Q: What surface does this antibody Fv cover on its target, Parkin coregulated gene protein homolog?

The target is: MQVEIEKLDYHHYLPLFFDGLCETGHPYEFFARQGVHDMLEHGGTKIQPAIPQLIIPIKNALNTRNRQVICTTLKVLQHLVMSGDLVGEALVPYYRQILPILNIFKNMNINSGDGIDYSQQKRENIGDLIQETLEVFERYGGEDAFINIKYMVPTYESCMIC

The starting design is: VH: QVQLVQSGAEVKKPGASVKVSCKASGYPLIAYIIHWVRQAPGQGLEWMGYINPLNGKTKYHQNFKDRVTMTRDTSISTAYMELSRLRSDDTAVYYCARDRDFGHSYWAMAYWGQGTTVTVSS VL: DIVMSQSPSSLSASVGDRVTITCKSSQSLLDSFDGINLLAWYQQKPGKSPKLLIYWASYRASGVPDRFSGSGSGTDFTLTISSLQPEDFATYYCQQGGIPITFGQGTKLEIK

The two are predicted to dock like this:
């Protein structure tokens, strides 16, 4: 039975769903991931005020250093910054807490297979996914996004103009 | 409220091209895959391909790959499908459809445009 | 390409009837990585766009009435309408979610 998502208390439930991003086993990983995406799609203006409470769950997921969890979390972050007005800008102050870990994987993964095809999401090239995520952060993060991304991930090169 | 609005009906001669537009509203175009599906009169549904509007990457069904081009203009939240070297059997209703899930590899089409009738007659 | 075969091609039923439509795929649709079946069902009324009813074989899309249910796994799938309503007459399509995407040929449901 599906709960009516628009009526949830996002200050309580969105961080709880984000805590689930560390799950690695079916069916819990799949439903945790899907629950987060459903909340982000339907949350509207409730999402931006909840962002400070999401930072620790995001850090915990990225710090697992588990490739599957990181890729899932990066996709969630892309959805997050697209989910409402000013959400991307609200995330900029937290870049220093969430981006530095990405340097490890961006630098290590220069020739992994093509991770861009959605039909092969589980085999995505993590470096390409990191680049794609940072491009989305720049697109939705406002005027200061690029400088703050570049400071945290020095190898980042923008291609948002294209 | 998610909405996909397509360009109007077109009548073309064999050998011409048609370009159908699909304007997205209620969500950011770059967030979800856009599929193109067609339906000939009295027939079933035929998937033509998709575009990832974030980066412009496409995947075309083999039957169309030498004649179809899918593009997008993110500044006006619009996806396009162009089919060239039209034949009479390309007469169909052409739909754009948004994928259900953000970032998923499992394709289900949750939101559909109203369809664009393309008639190819000599 | 994965071939999707629906049966029956058409059927007639009365309001209140239980209706079952089947769909068979030429290959298993079970994704072993996530353990889900890559099958969707659509309803299409004359002159209208398709409407998603069921995804992942058994999950109802938002706004779809409880009388619609999906079941099955692997290669054999079923759409069930538990108590047919006048607004349910339409053509129904199954779809497999691999690339290239393919649809069943459709099942036309007519109300007596």
């Amino acid at each position: 039975m599906q709960v009516e998502i628009e009526k949830l208390d996002y200050h309580h439930y969105l961080p709880l769903f984000f805590d689930g991003l560390c799950e690695t086993g079916h069916p819990y990983e799949f439903f945790a991931r899907q629950g987060v995406h459903d909340m982000l799609e339907h949350g509207g203006t409730k999402i931006q005020p909840a962002i400070p409470q999401l930072i620790i769950p995001i850090k915990n997921a990225l710090n697992t250093r588990n490739r599957q969890v990181i890729c899932t979390t990066l996709k969630v972050l892309q959805h997050l910054v697209m989910s409402g007005d000013l959400v991307g800008e609200a995330l900029v102050p937290y870049y220093r807490q969430i981006l530095p870990i990405l340097n490890i994987f961006k630098n290590m993964n220069i020739n992994s297979g093509d991770g861009i095809d959605y039909s092969q999401q589980k085999r995505e090239n993590i470096g390409d996914l990191i680049q794609e995520t940072l491009e989305v952060f720049e697109r939705y993060g406002g005027e200061d996004a690029f400088i703050n991304i570049k400071y945290m991930v020095p190898t980042y090169e923008s291609c948002m103009i294209c | 409220q998610v909405q996909l609005v397509q360009s109007g009906a077109e009548v073309k001669k064999p050998g011409a091209s048609v370009k159908v537009s699909c304007k997205a509203s209620g969500y950011p175009l770059i967030a979800y895959i856009i599929h193109w599906v067609r339906q000939a009169p009295g027939q079933g549904l035929e998937w033509m391909g998709y575009i990832n509007p974030l980066n412009g990457k496409t995947k075309y069904h083999q039957n169309f790959k030498d004649r179809v081009t899918m593009t997008r203009d993110t500044s006006i939240s619009t996806a396009y499908m162009e089919l060239s070297r039209l034949r009479s059997d390309d007469t169909a209703v052409y739909y754009c459809a948004r994928d259900r899930d953000f970032g998923h590899s499992y394709w289900a089409m949750a939101y559909w445009g109203q369809g664009t009738t393309v008639t190819v007659s000599s | 390409d994965i071939v999707m075969s629906q049966s029956p091609s058409s059927l007639s039923a009365s309001v209140g009837d239980r209706v079952t439509i089947t769909c068979k795929s030429s290959q298993s649709l079970l994704d072993s990585f996530d353990g889900i079946n890559l099958l969707a069902w659509y309803q299409q009324k004359p002159g209208k766009s398709p409407k998603l009813l069921i995804y992942w074989a058994s999950y109802r899309a938002s706004g779809v009435p409880d009388r619609f249910s999906g079941s099955g796994s692997g290669t054999d799938f079923t759409l069930t309408i538990s108590s047919l309503q006048p607004e349910d007459f339409a053509t129904y399509y199954c779809q497999q979610g691999g690339i290239p995407i393919t649809f069943g040929q459709g099942t036309k449901l007519e109300i007596k």

A: It covers a patch of helices and neighbouring loops. All structures and binding effects here are computed, not measured. Numbering runs sequentially along each chain, and each round edits the parent, the best design so far.

Q: What happens to binding with heavy-chain F102Y?

A: Predicted binding decreases, so the parent stays. In CDR-H3, F102 rests against target H37, Q78, H79 and M82. The added hydroxyl may fit poorly there, but the variant has no reliable pose to confirm that.

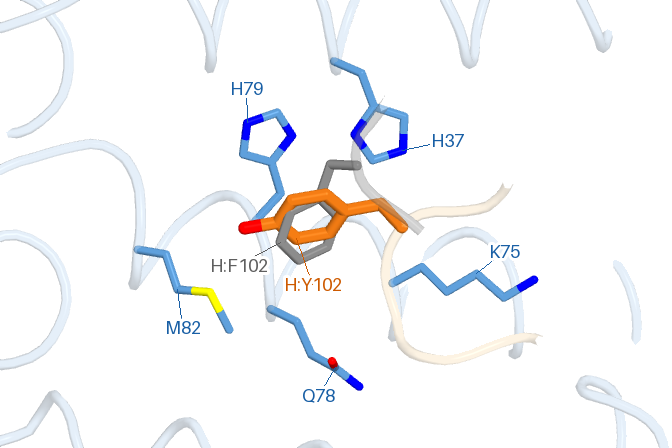
Heavy-chain F102Y, old side chain gray and new orange, with target H37, K75, Q78, H79 and M82 in blue. Dashes in these pictures mark polar contacts in a single prediction; the text counts only contacts that most of the models share.

Q: Does heavy-chain F102P improve binding, or is it a liability?

A: It's a predicted liability and is dropped. Its placement is uncertain, but proline removes the aromatic ring and constrains the backbone, and either could matter.

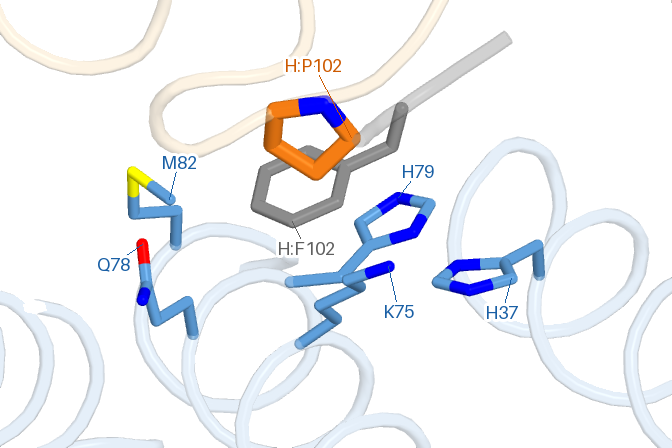
Heavy-chain F102P with target H37, Q78, H79 and M82.

Q: Which direction does binding move with heavy-chain Y32F?

A: Upward, in the prediction, making this the parent. This CDR-H1 residue gives up its hydrogen bond to target E41 and now only grazes it. Perhaps that bond doesn't repay the cost of stripping water from both partners.

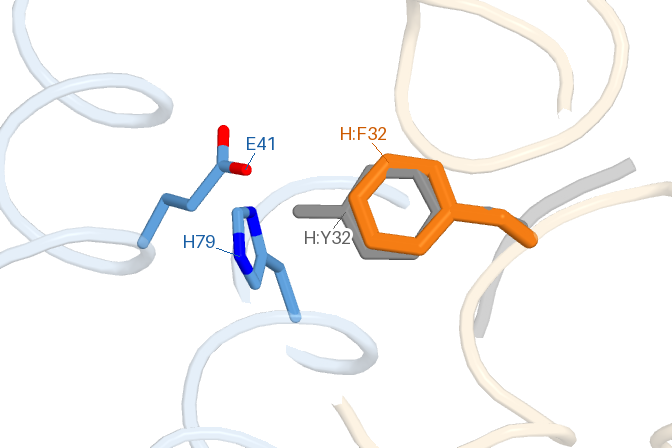
Heavy-chain Y32F with target E41 and H79.

Q: Does heavy-chain I30L make a better or a worse binder?

A: A better one, as modelled, and it carries forward. Isoleucine in CDR-H1 touches target M82, R139 and Y140, while leucine keeps only R139. The contacts don't explain the gain.

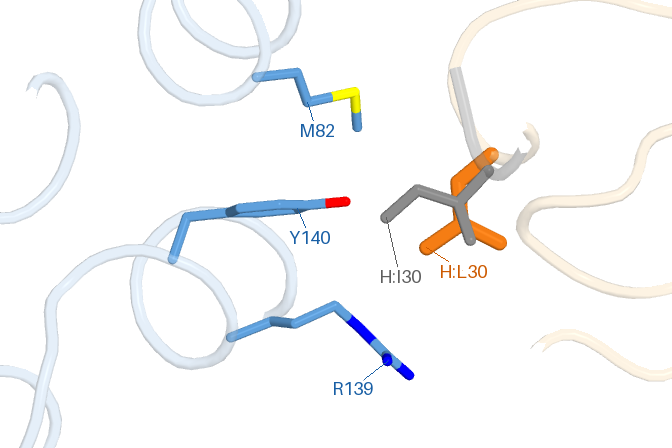
Heavy-chain I30L with target M82, R139 and Y140.

Q: Is heavy-chain S105G likely to hurt the interaction?

A: Yes, it's predicted to hurt, so the parent stands. The backbone hydrogen bond from this CDR-H3 position to target Q121 disappears with no steady replacement, possibly because glycine loosens the loop in this setting.

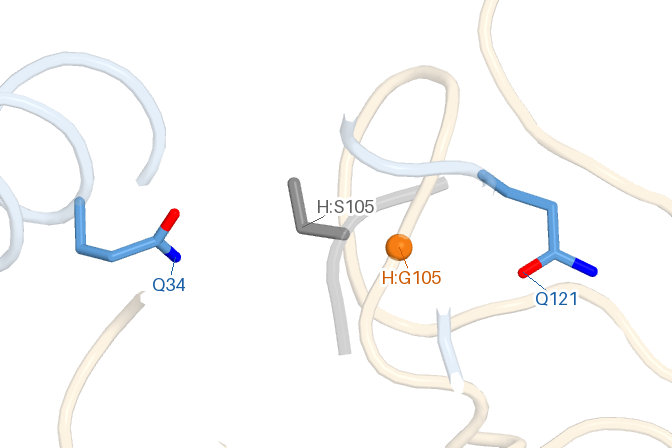
Heavy-chain S105G with target Q34 and Q121.

Q: Is heavy-chain S105G+W107H with light-chain G98Y bad news for binding?

A: No, good news: predicted binding rises, and all three are kept. Heavy-chain G105 bonds through its backbone to target Q120 instead of Q121, and heavy-chain H107 brushes Q120 where tryptophan lay against Q121. Light-chain Y98, in CDR-L3, packs against Q120 where glycine had no steady partner. Unedited light-chain G97 also gains a backbone bond to Q120.

Since S105G alone ranks lower, its companions seem to matter, perhaps by regrouping the loops, but no single edit can take the credit.

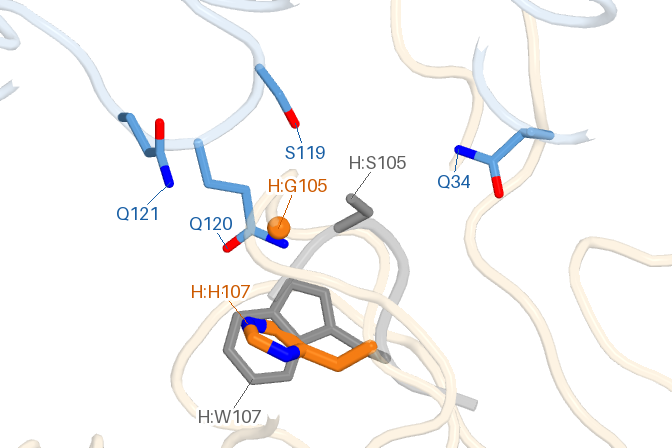
Heavy-chain S105G+W107H with target S119, Q120 and Q121.

Q: What happens with heavy-chain P28R+Y106I and light-chain D31I?

A: Predicted binding decreases sharply, and none is kept. In the parent, heavy-chain P28 touches target M82, heavy-chain Y106 touches target F30, and light-chain D31 has no steady contact. The variant can't be placed reliably, so the cause stays open.

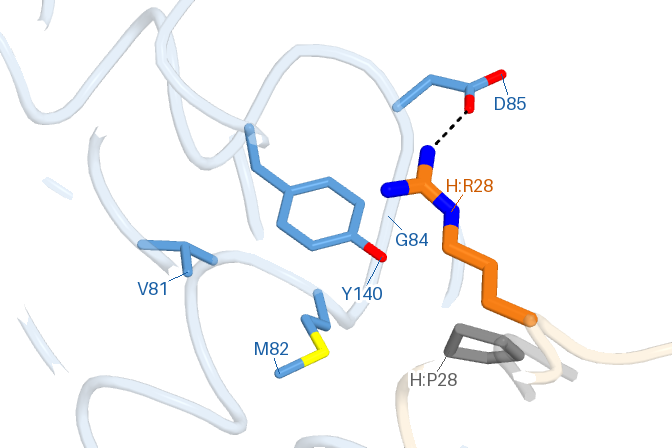
Heavy-chain P28R with target V81, M82 and Y140.

Q: Is heavy-chain G103Y+G105Q with light-chain D34Q an improvement or a liability?

A: A large predicted liability, so the parent stays. Heavy-chain G103 only skims target K75 and Y118, whereas tyrosine presses on R33, K75 and V76. Heavy-chain Q105 keeps the bond to target Q120 and adds packing on Y118. Light-chain Q34 loses aspartate's salt bridge to target R33, and heavy-chain H104 lets go of target R33, H37 and T72. Crowding and lost charge pairing may both contribute.

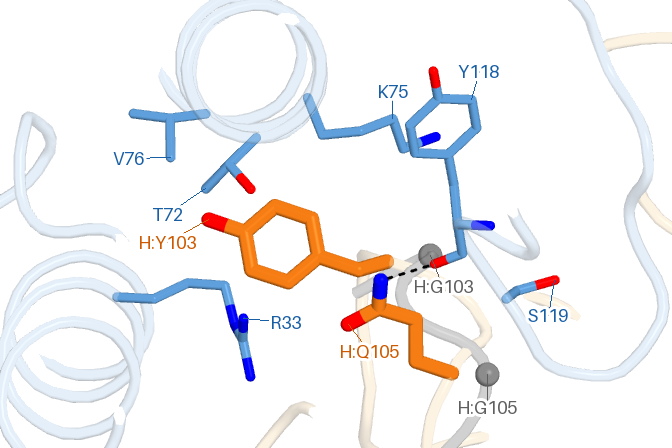
Heavy-chain G103Y+G105Q with target R33, K75, V76 and Y118.

Q: Which way does binding move with heavy-chain L54I?

A: Downward, as computed, so leucine stays. This CDR-H2 position keeps target E132 but trades V136 for M82, while heavy-chain L30 loses target R139 and Y140. Branching nearer the backbone may unsettle the packing along that helix.

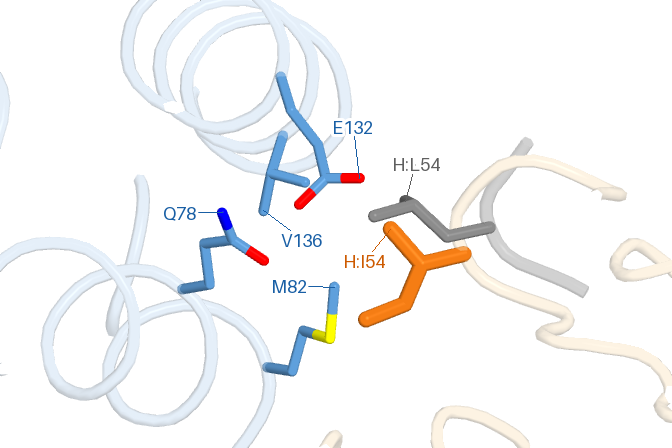
Heavy-chain L54I with target M82, E132 and V136.

Q: Is the binder better or worse with heavy-chain F102K?

A: Far worse in the prediction, and the edit is dropped. Phenylalanine nestles among target H37, K75, Q78, H79 and M82, while lysine yields no dependable pose. A positive charge near K75 is plausibly costly, and all three replacements suggest this site prefers a plain aromatic ring.

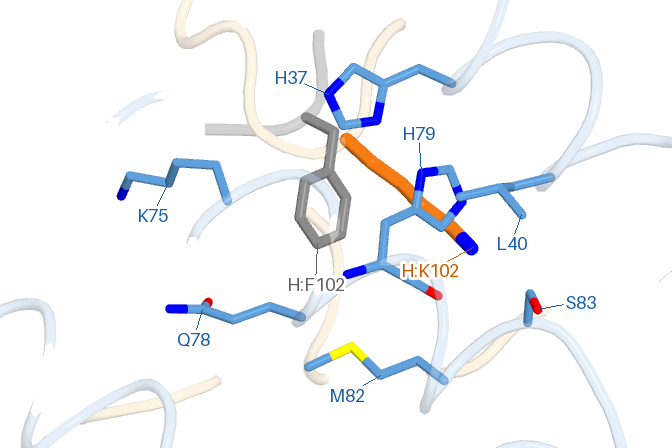
Heavy-chain F102K laid onto the parent's pose, with target H37, K75, H79 and M82.

Q: Would light-chain F33D hurt the interaction?

A: No, it's predicted to help, and it joins the parent. This CDR-L1 position exchanges packing against target Q68 for a backbone hydrogen bond to H26. Elsewhere, heavy-chain A31, F32 and I33 settle against target M82, E41 and Y118, respectively. The benefit may come from better overall seating more than from the charge.

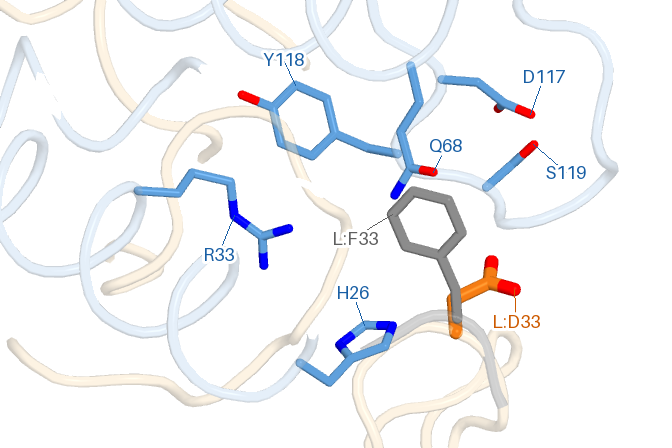
Light-chain F33D with target H26, R33 and Q68.

Q: Is heavy-chain H104W bad news?

A: Yes, modelled binding suffers badly, so histidine stays. In CDR-H3 it hydrogen-bonds to target R33 and H37. Tryptophan touches more, adding target T72, K75 and R123, but loses the R33 hydrogen bond, and heavy-chain K57 loses its salt bridge to target D114. The larger ring probably disturbs the surrounding fit.

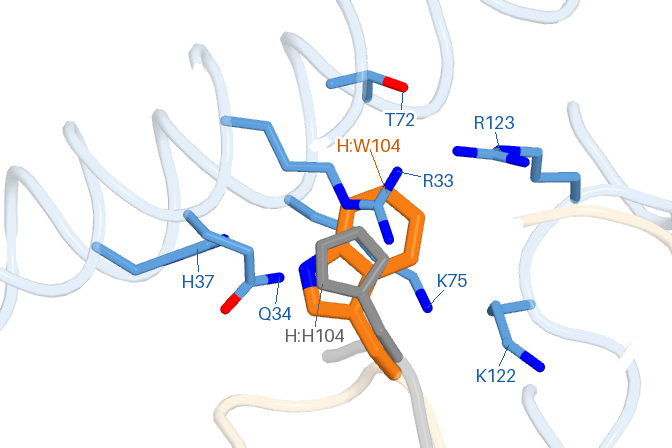
Heavy-chain H104W with target R33, H37, T72, K75 and R123.

Q: What does heavy-chain R100Q with light-chain I36V+W56I do to binding?

A: Predicted binding decreases steeply, and the parent stands. Heavy-chain Q100 loses arginine's salt bridge to target D38. Light-chain V36 no longer reaches target F30, and light-chain I56 keeps F30 but loses target Q34. Each edit removes something, so their shares can't be separated.

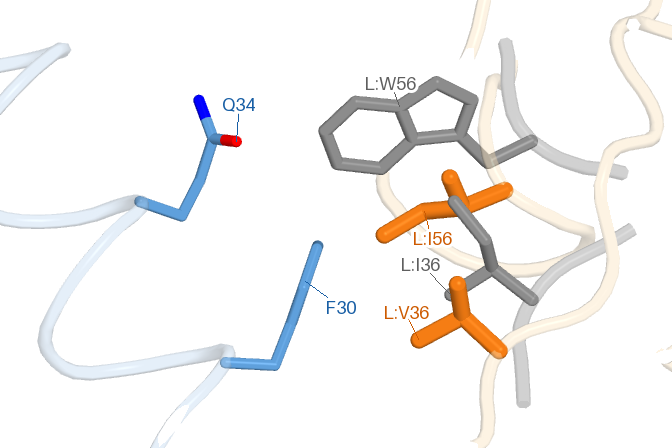
Light-chain I36V+W56I with target F30 and Q34.

Q: Does heavy-chain G103Y alone improve binding, or is it a liability?

A: It's a severe predicted liability and isn't kept. Glycine's backbone now bonds to target K75 and Y118. Tyrosine keeps the K75 bond and adds contacts with target H37, V76 and H79, but the pose shifts, and heavy-chain I33 and Y50 come off target Y118. There seems to be no room for a ring without moving the antibody.

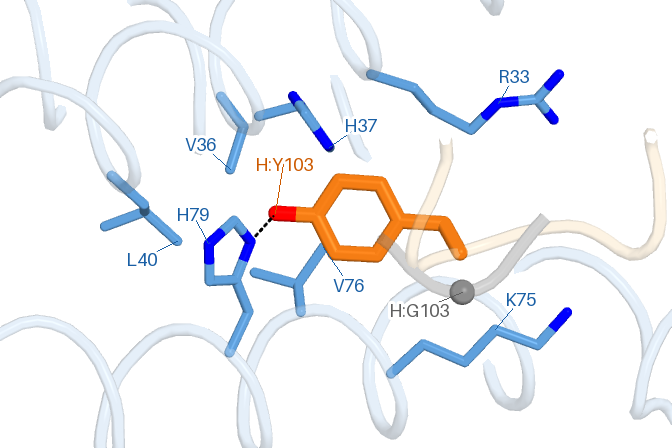
Heavy-chain G103Y with target H37, K75, V76 and H79.

Q: Where does binding go with heavy-chain F32R?

A: Far downward, as modelled, so phenylalanine stays. Arginine replaces packing on target E41 with a salt bridge, but the antibody shifts, and heavy-chain Y50 loses its bond to the backbone of target S119. Together with Y32F, this suggests that fit matters more here than polar pairing.

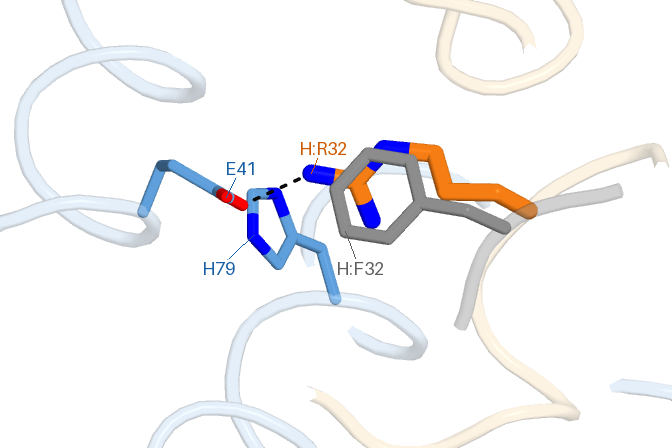
Heavy-chain F32R with target E41 and H79.

Q: Does light-chain D34T give a better or a worse binder?

A: A worse one, by prediction, and it's dropped. Threonine in CDR-L1 still touches target F30 but can't form aspartate's salt bridge with R33, and heavy-chain H104 also loses its hydrogen bond to that arginine. The negative charge appears useful.

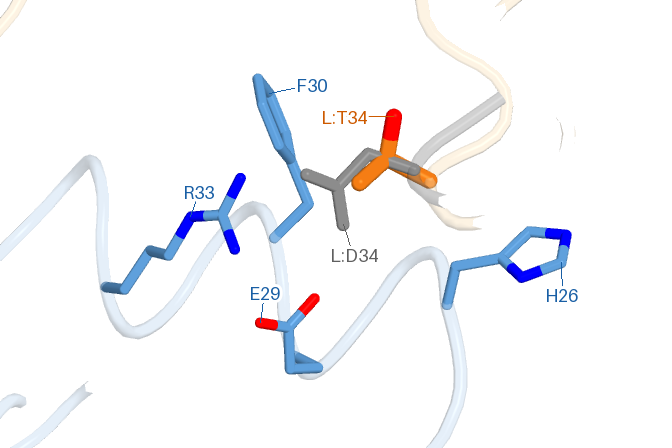
Light-chain D34T with target F30 and R33.

Q: Is heavy-chain A31F likely to hurt?

A: Yes, it's predicted to hurt greatly, so alanine stays. In CDR-H1 it touches only target M82, while phenylalanine also reaches H37, K75, Q78 and H79. That is largely the patch heavy-chain F102 occupies, so the rings may compete. Heavy-chain F32 and L54 also lose their packing on target E41 and M82.

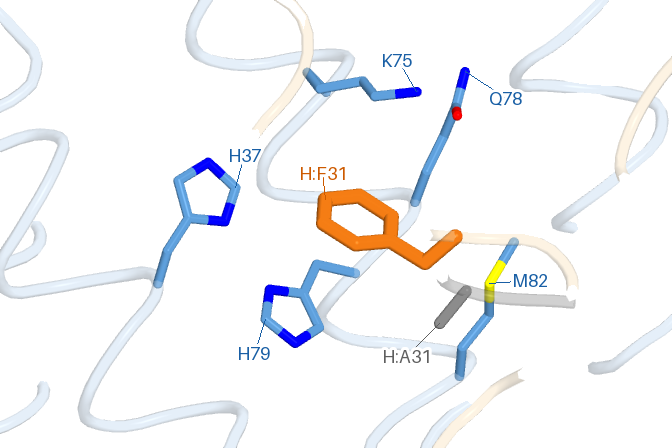
Heavy-chain A31F with target H37, K75, Q78, H79 and M82.

Q: Which design ranks best overall?

A: The one carrying heavy-chain I30L+Y32F+S105G+W107H and light-chain F33D+G98Y. Its predicted binding is far better than the start's, and its interface is confidently modelled.

Its sequence is: VH: QVQLVQSGAEVKKPGASVKVSCKASGYPLLAFIIHWVRQAPGQGLEWMGYINPLNGKTKYHQNFKDRVTMTRDTSISTAYMELSRLRSDDTAVYYCARDRDFGHGYHAMAYWGQGTTVTVSS VL: DIVMSQSPSSLSASVGDRVTITCKSSQSLLDSDDGINLLAWYQQKPGKSPKLLIYWASYRASGVPDRFSGSGSGTDFTLTISSLQPEDFATYYCQQGYIPITFGQGTKLEIK

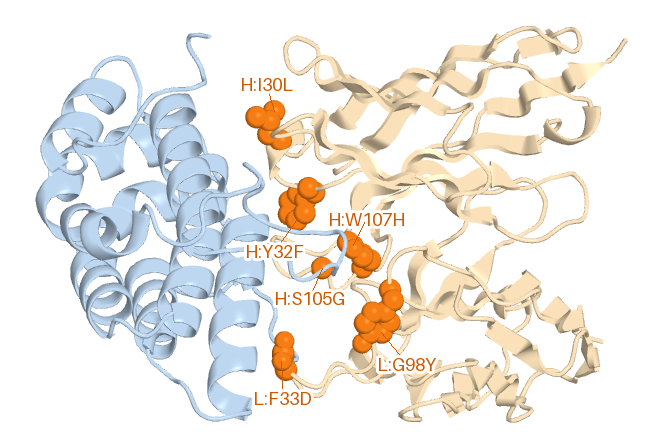
The final complex, target pale blue and binder pale orange, with side chains that differ from the start as orange spheres.

Q: What does this target want from a binder?

A: On the heavy chain, the predictions favor phenylalanine at 102 against target H37, Q78, H79 and M82, with small residues nearby at 31 and 103. They favor heavy-chain H104 bonding to target R33 and H37, heavy-chain F32 beside target E41, and heavy-chain L30 and L54 along the target helix spanning E132 to Y140.

On the light chain, they favor aspartates at 33 and 34, near target H26 and R33. Heavy-chain G105 and H107 with light-chain Y98 are supported only as a set, by the target loop around Q120. Likewise, only joint evidence supports heavy-chain R100 pairing with target D38 and light-chain I36 and W56 covering target F30.

They disfavor replacing heavy-chain F102, putting large rings at heavy-chain 31, 103 or 104, placing arginine at heavy-chain 32, and removing the charge at light-chain 34. Extra contacts at one position often come at the expense of the fit elsewhere.